Engineer: The target is a DUF3168 domain-containing protein from Alphaproteobacteria.

Target sequence: MTLAASWELQKAIHASLVGNASLSSLVSGRVFDRPPQDAAFPFVTLGDTEVEPDGAGSDGAAIHRLALSVWSRARGRREVKEIMSAIDEALQDVSLALTGHVLVNLQLERASVSYASDAEALRGRLVFRAYTEPTS

Starting binder: NLSDSALARLGYDPITDYLPDGDVVLTLRRKGGPEAVRVRRSEAEFDPIFDDDAAFDELIRALRRRLAAQQ

The predicted pose of the binder on its target:
Amino acid sequence: MTLAASWELQKAIHASLVGNASLSSLVSGRVFDRPPQDAAFPFVTLGDTEVEPDGAGSDGAAIHRLALSVWSRARGRREVKEIMSAIDEALQDVSLALTGHVLVNLQLERASVSYASDAEALRGRLVFRAYTEPTS
Amino acid sequence: NLSDSALARLGYDPITDYLPDGDVVLTLRRKGGPEAVRVRRSEAEFDPIFDDDAAFDELIRALRRRLAAQQ
């Protein structure tokens, strides 16, 4: 079922990022599903996951798009770019164990930096495309 | 020297896209309008610019002139 795969993938991604020493050092371990209102900068948030069945694949196969955001109040773009690179490296060619599913691939699809006026911060946005299949 | 927050207050909406082929696109757009100018360079060419406030300010000024010239 695609919702179960999406949840397992999000849990695995979160654990992988928190467990990555380089990323954790850059953000002091601040990787959130839902950030506290007074979160210290910089930090990473896991955004919404879009999931759809893959009509060309086996039953239960799914394509996921996972958005991750990096929030930085440092001057210039060095900090936000460093953190984005660390996320990409942490997730590049990663092999994740998903309960009941296999992660077939995970690839960075888009990376951008913009200024978010409501947060008064730079936002680095990464969108990863994942393809999962059920085990058995 | 222009910061991202100063650009936002001046009515601009800069965005930087990192493309899969290793190129970087900086888009400077006036908020609410269709007008935009873009510059595309390799990441190796852009990294020193992003690390140098004077170089970044110079690039932004050039893009602002190009945007104004479109009108």

Analyst: All structures here are computed, and every effect on binding is a judgment from a predicted interface, not a measurement.

Engineer: The first round changes the binder by Ser5Ala/Phe56Arg. Ser5, in the first helix, rests against target Tyr115, while Phe56, in the second, has no lasting contact. What happens?

Analyst: The modelled interface improves, and this becomes the reference. Ala5 still meets Tyr115, Arg56 makes no stable contact, and binder Tyr18 gains one with target Val113. Alanine may suit both the helix and the aromatic ring, but neither change can be credited alone.

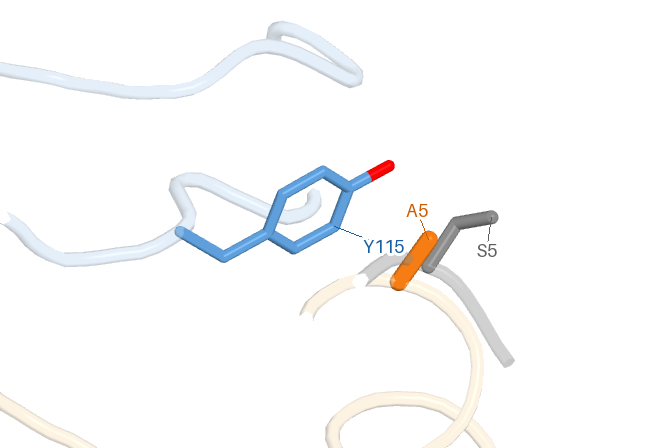
Ser5Ala beside target Tyr115, with the old side chain gray, the new one orange and target residues blue. In every panel, a dashed line is a polar contact in that particular model; only those that persist from model to model count as bonds in the text.

Engineer: What about Pro14Leu? That strand proline grazes target Val113, Ser114 and Tyr115.

Analyst: A predicted gain, carried forward. Leu14 only brushes target Arg77, Val113 and Ser114, so contacts explain little. Removing proline may let the strand sit better against the target's strand.

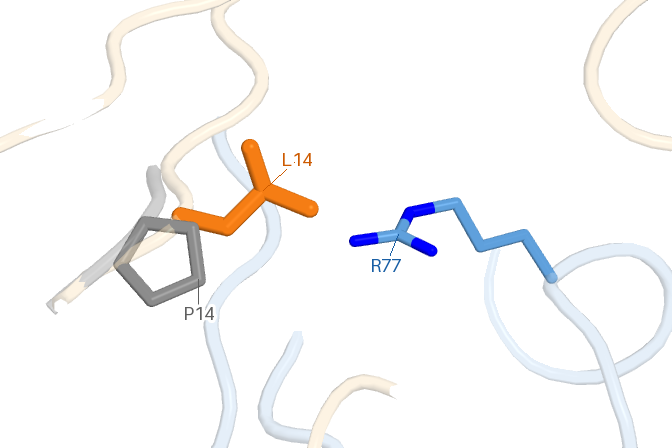
Pro14Leu, shown with target Arg77.

Engineer: In the reference, binder Arg56 now lies near target Arg77, another positive charge. How does Arg56Lys fare?

Analyst: It makes no appreciable difference to the prediction, so Arg56 stays. Lysine leaves a positive charge in the same neighborhood.

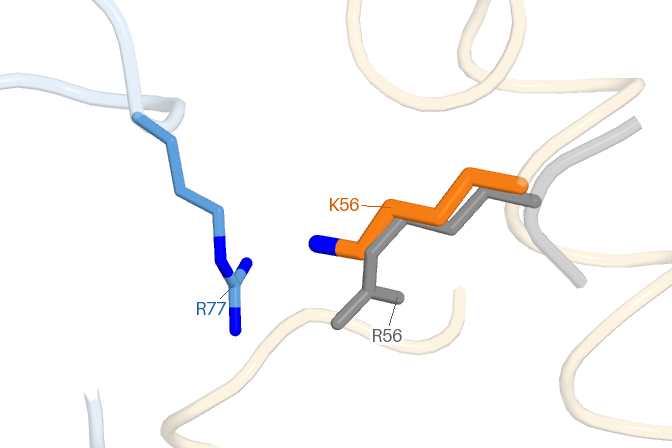
Arg56Lys, shown with target Arg77.

Engineer: And Asp4Met/Arg56Asp? Besides Arg56, that replaces a first-helix aspartate that forms a salt bridge with target Arg77 and leans on target Tyr115 and Leu122.

Analyst: The pair is predicted to be harmless, and the reference stands. Met4 loses the bridge but lies against target Ser114, Tyr115 and Leu122. Asp56 has no lasting contact, and binder Lys31 gains a hydrogen bond to target Ser117. Removing the repulsion at 56 may offset the lost bridge.

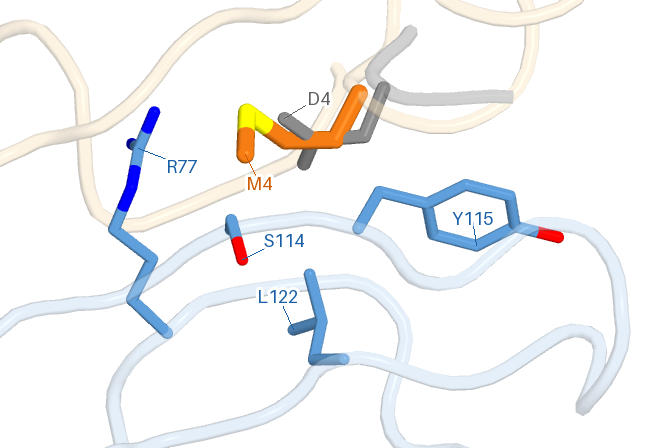
Asp4Met among target Arg77, Ser114, Tyr115 and Leu122.

Engineer: Ala8, also in the first helix, sits against target Tyr115. What does Ala8Ile do?

Analyst: The modelled interface deteriorates, so alanine stays. Ile8 only skims target Tyr115 and Ser117. A branched side chain probably cannot nestle as close to the ring.

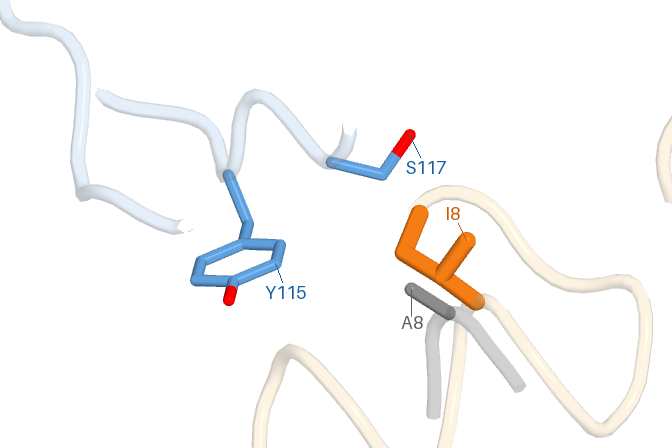
Ala8Ile beside target Tyr115 and Ser117.

Engineer: Next is Leu14Arg, where leucine lightly touches target Arg77, Val113 and Ser114.

Analyst: That brings a large predicted loss and is dropped. Arg14 comes close to Arg77, and binder Asp51 loses a salt bridge with target Arg78. Repulsion between the neighboring arginines is the likely cause.

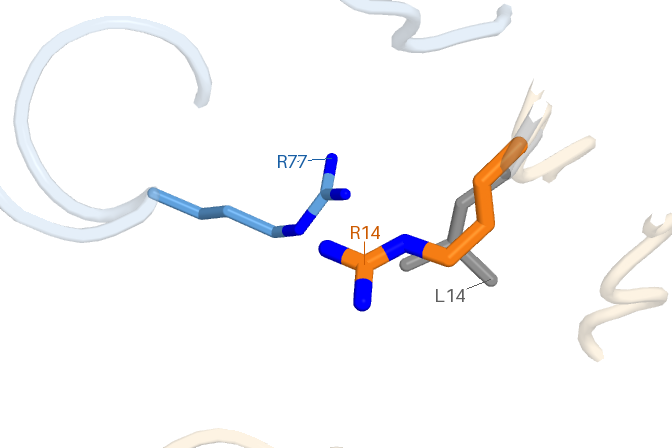
Leu14Arg, shown with target Arg77.

Engineer: Binder Thr16 pairs with target Val113 through backbone hydrogen bonding. What about Thr16Ile?

Analyst: The modelled interface holds level, and threonine stays. Ile16 keeps the pairing and rests against target Arg77, though the bridge from binder Asp51 to target Arg78 disappears. Both residues are beta-branched and suit a strand, which may explain the tolerance.

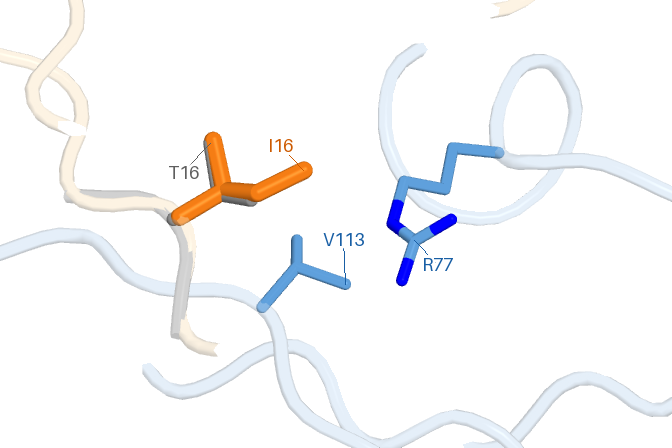
Thr16Ile with target Arg77 and Val113.

Engineer: Now Asp4Asn/Glu43Tyr. Asp4 bridges to target Arg77 and contacts Tyr115 and Leu122, while Glu43, in a binder loop, bridges to target Lys81.

Analyst: This is predicted to be very harmful, and neither is kept. Asn4 retains only Tyr115, Tyr43 just grazes Lys81, and binder Tyr18 loses its contact with that lysine. Stripping acids from a positive patch probably hurts, though the separate effects are unknown.

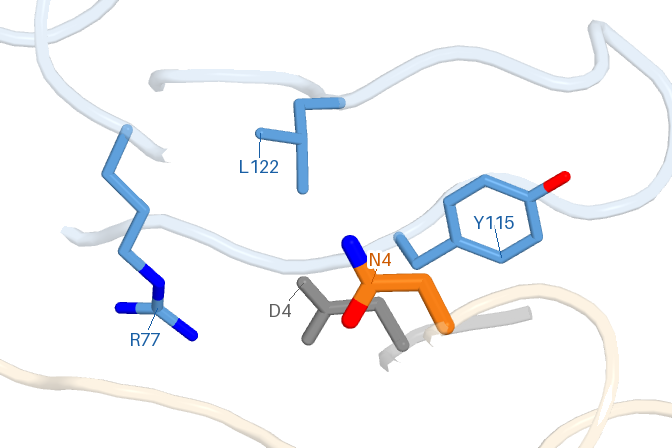
Asp4Asn with target Arg77, Tyr115 and Leu122.

Engineer: Binder Phe50, in a loop, lies against target Arg77. How does Phe50Asp come out?

Analyst: It is predicted to be helpful and sets a new reference. Asp50 forms a salt bridge with target Lys81. Binder Tyr18 and Glu43 lose their contacts with that lysine, and binder Asp51 its bridge to target Arg78. The gain despite those losses suggests that negative charge suits this spot better than a ring.

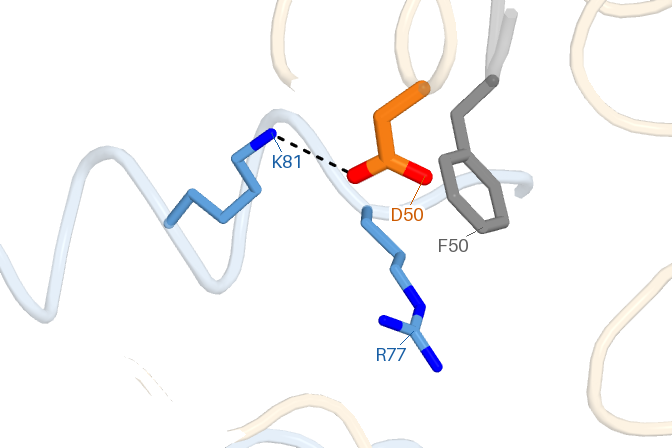
Phe50Asp with target Arg77 and Lys81.

Engineer: What about Asp4Met by itself? Asp4 still has its bridge to target Arg77 and its contacts with Tyr115 and Leu122.

Analyst: The modelled interface deteriorates sharply, so Asp4 stays. Met4 contacts target Ser114, Tyr115 and Leu122, and binder Asp50 picks up a bridge to Arg77, apparently without compensating. The earlier neutral result included Arg56Asp and still had Phe50, so the need for this acid may depend on its surroundings.

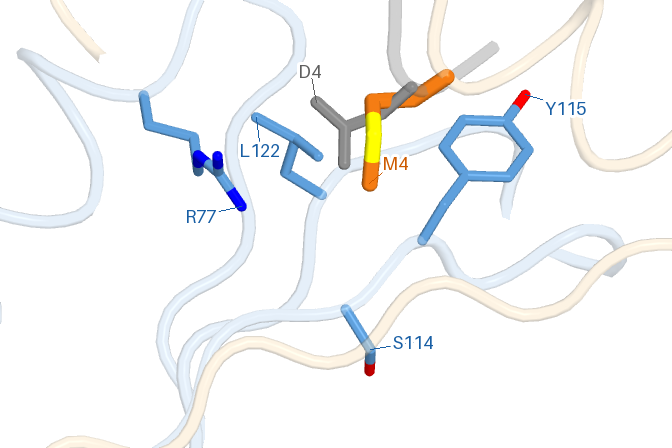
Asp4Met with target Arg77, Ser114, Tyr115 and Leu122.

Engineer: Then Ile49Asp, at a binder loop residue with no consistent hold on the target?

Analyst: Neither a predicted gain nor a loss, so the reference is unchanged. Asp49 lies against target Arg77 and Lys81, bridging to the lysine. Binder Tyr18 gains a hydrogen bond to Arg77 and contacts with target Lys81 and Val113. But binder Asp47 and Asp50 lose their Lys81 bridges, so the acids may simply be trading places.

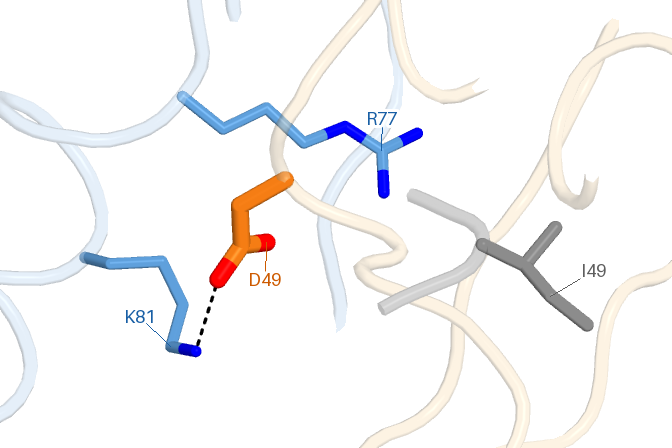
Ile49Asp with target Arg77 and Lys81, the old binder laid onto the new pose.

Engineer: Ile15, on the binder strand, brushes target Val113 and Ser114. What does Ile15Thr do?

Analyst: It is predicted to be harmless, with no gain to carry forward. Thr15 lightly touches target Ser112, Val113 and Ser114, and binder Asp51 regains its bridge to target Arg78. This position does not seem to need a hydrophobic side chain.

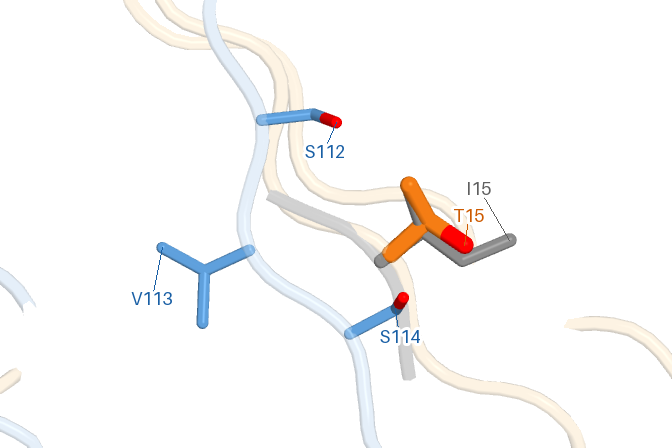
Ile15Thr beside target Ser112, Val113 and Ser114.

Engineer: And Ala8Lys/Asp17Leu? Ala8 meets target Tyr115, while Asp17, on the strand, currently skims target Ala111 and Ser112.

Analyst: A predicted loss, so both are set aside. Lys8 still contacts Tyr115, and Leu17 rests against target Arg110. Bulk at 8 may be unwelcome, or the missing acid near Arg110 may matter, but this round cannot separate them.

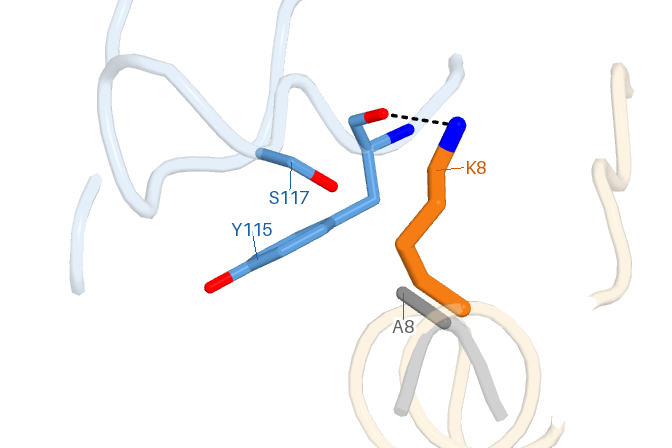
Ala8Lys beside target Tyr115 and Ser117.

Engineer: Suppose Ile15Thr/Ile49Asp come together. Ile15 grazes target Val113 and Ser114, and Ile49 has no regular partner.

Analyst: Together they improve the modelled interface and become the reference, though each was neutral alone. Asp49 now bridges to both target Arg77 and Lys81, while binder Asp47 and Asp50 give up Lys81. Thr15 brushes target Arg110 and Ser112 through Ser114. Binder Asp17 bridges to Arg110, and binder Tyr18 hydrogen-bonds to Arg77 and contacts Lys81. The pair may let strand and loop settle into better charge pairing.

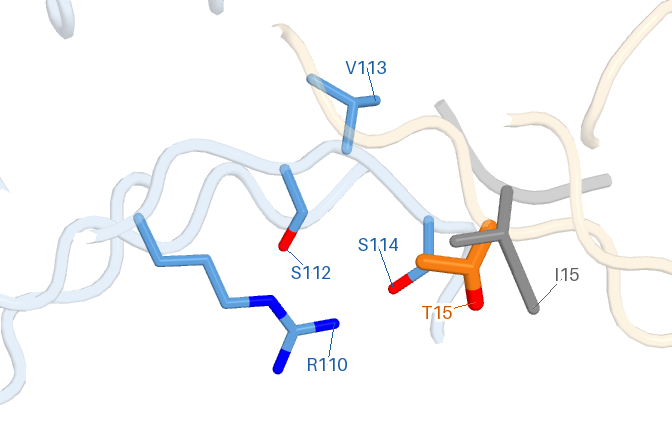
Ile15Thr with target Arg110, Ser112, Val113 and Ser114.

Engineer: What of Glu58Arg, in the binder's second helix, where glutamate makes no lasting target contact?

Analyst: It is predicted to be harmful, and Glu58 stays. Arg58 finds no partner either, and binder Asp17 loses its bridge to target Arg110. No direct contact explains this, though a less negative binder may suit this positive surface less well.

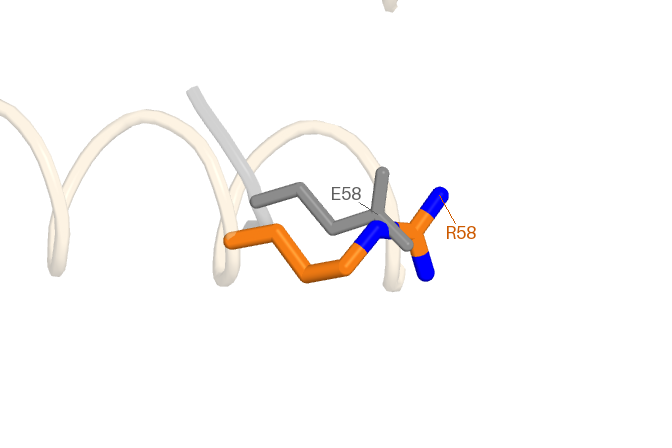
Glu58Arg, with no target residue close enough to draw.

Engineer: Next, Pro20Arg/Glu45Asn. Both are binder loop residues without a stable target contact.

Analyst: The modelled interface deteriorates, leaving the reference in place. Arg20 skims target Gln107, Leu108 and Glu109, Asn45 stays unengaged, and binder Thr16 gains contact with target Arg77. The contacts do not explain the loss; added positive charge or a looser loop could.

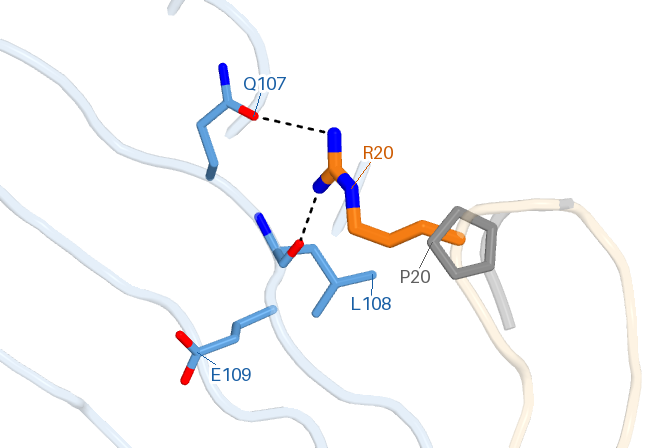
Pro20Arg near target Gln107, Leu108 and Glu109.

Engineer: How about Lys31Gln/Asp49Asn? Lys31, in a binder loop, hydrogen-bonds to target Ser117, and Asp49 bridges to target Arg77 and Lys81.

Analyst: The result is a predicted loss, and neither is kept. Gln31 only brushes Ser117. Asn49 stays against Arg77, with a backbone hydrogen bond, but forms no salt bridges, and binder Tyr18 loses contact with target Ser112. The missing charge at 49 is a plausible cause, though both positions changed.

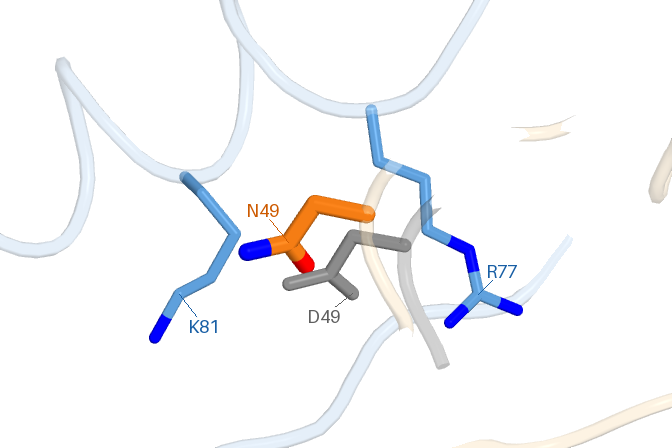
Asp49Asn with target Arg77 and Lys81.

Engineer: And Lys31Ala alone, at the lysine that bonds to target Ser117?

Analyst: The prediction is essentially unmoved, and the reference stays. Ala31 has no lasting contact, so that bond looks dispensable. This points to Asp49Asn as the likelier cause of the previous loss.

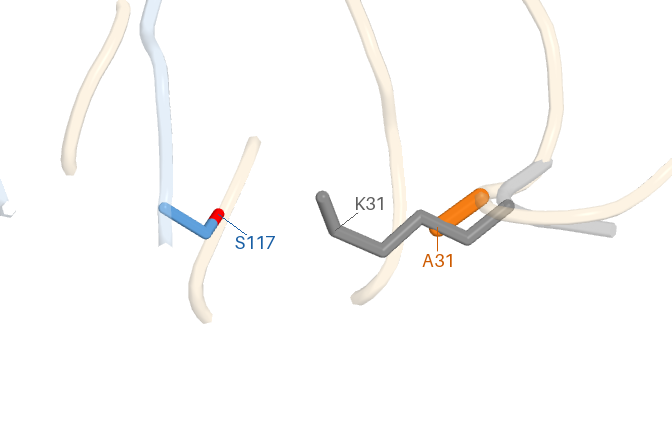
Lys31Ala, shown with target Ser117.

Engineer: Which design comes out best overall?

Analyst: The one carrying Ser5Ala/Pro14Leu/Ile15Thr/Ile49Asp/Phe50Asp/Phe56Arg. Its modelled interface is much improved over the start and is predicted with confidence.

Final binder: NLSDAALARLGYDLTTDYLPDGDVVLTLRRKGGPEAVRVRRSEAEFDPDDDDDAARDELIRALRRRLAAQQ

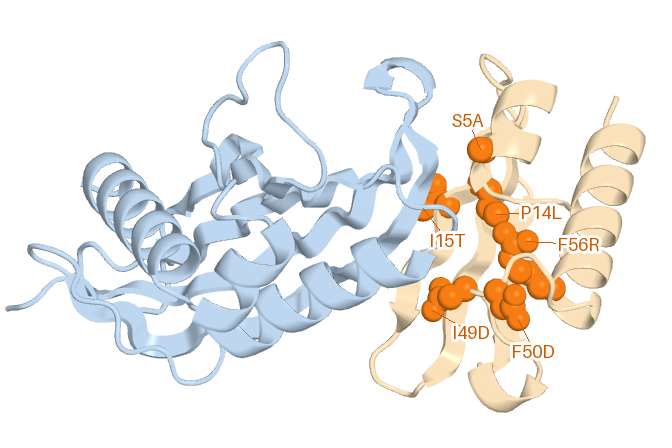
The final complex, with the target pale blue, the binder pale orange and side chains that differ from the start as orange spheres.

Engineer: So what does this target want from a binder?

Analyst: The predictions favor acids facing its positive patch: binder Asp4 at target Arg77, and binder Asp49, together with Thr15, reaching Arg77 and Lys81. Aspartate also beats phenylalanine at 50, and binder Asp17 pairs with target Arg110, though it was never changed alone.

They also favor a strand whose backbone pairs through positions 16 and 18 with target Val113 and Ala111. Threonine or isoleucine serves at 16, leucine is preferred at 14, and Tyr18 reaches target Arg77 and Lys81. Small alanines at binder positions 5 and 8 sit against target Tyr115, while Lys31 appears optional.

The predictions argue against arginine at 14 or 58, bulk at 8, and removing the acid at 4 or, probably, 49. Positive charge is tolerated at 56, so placement appears to matter as well as overall charge.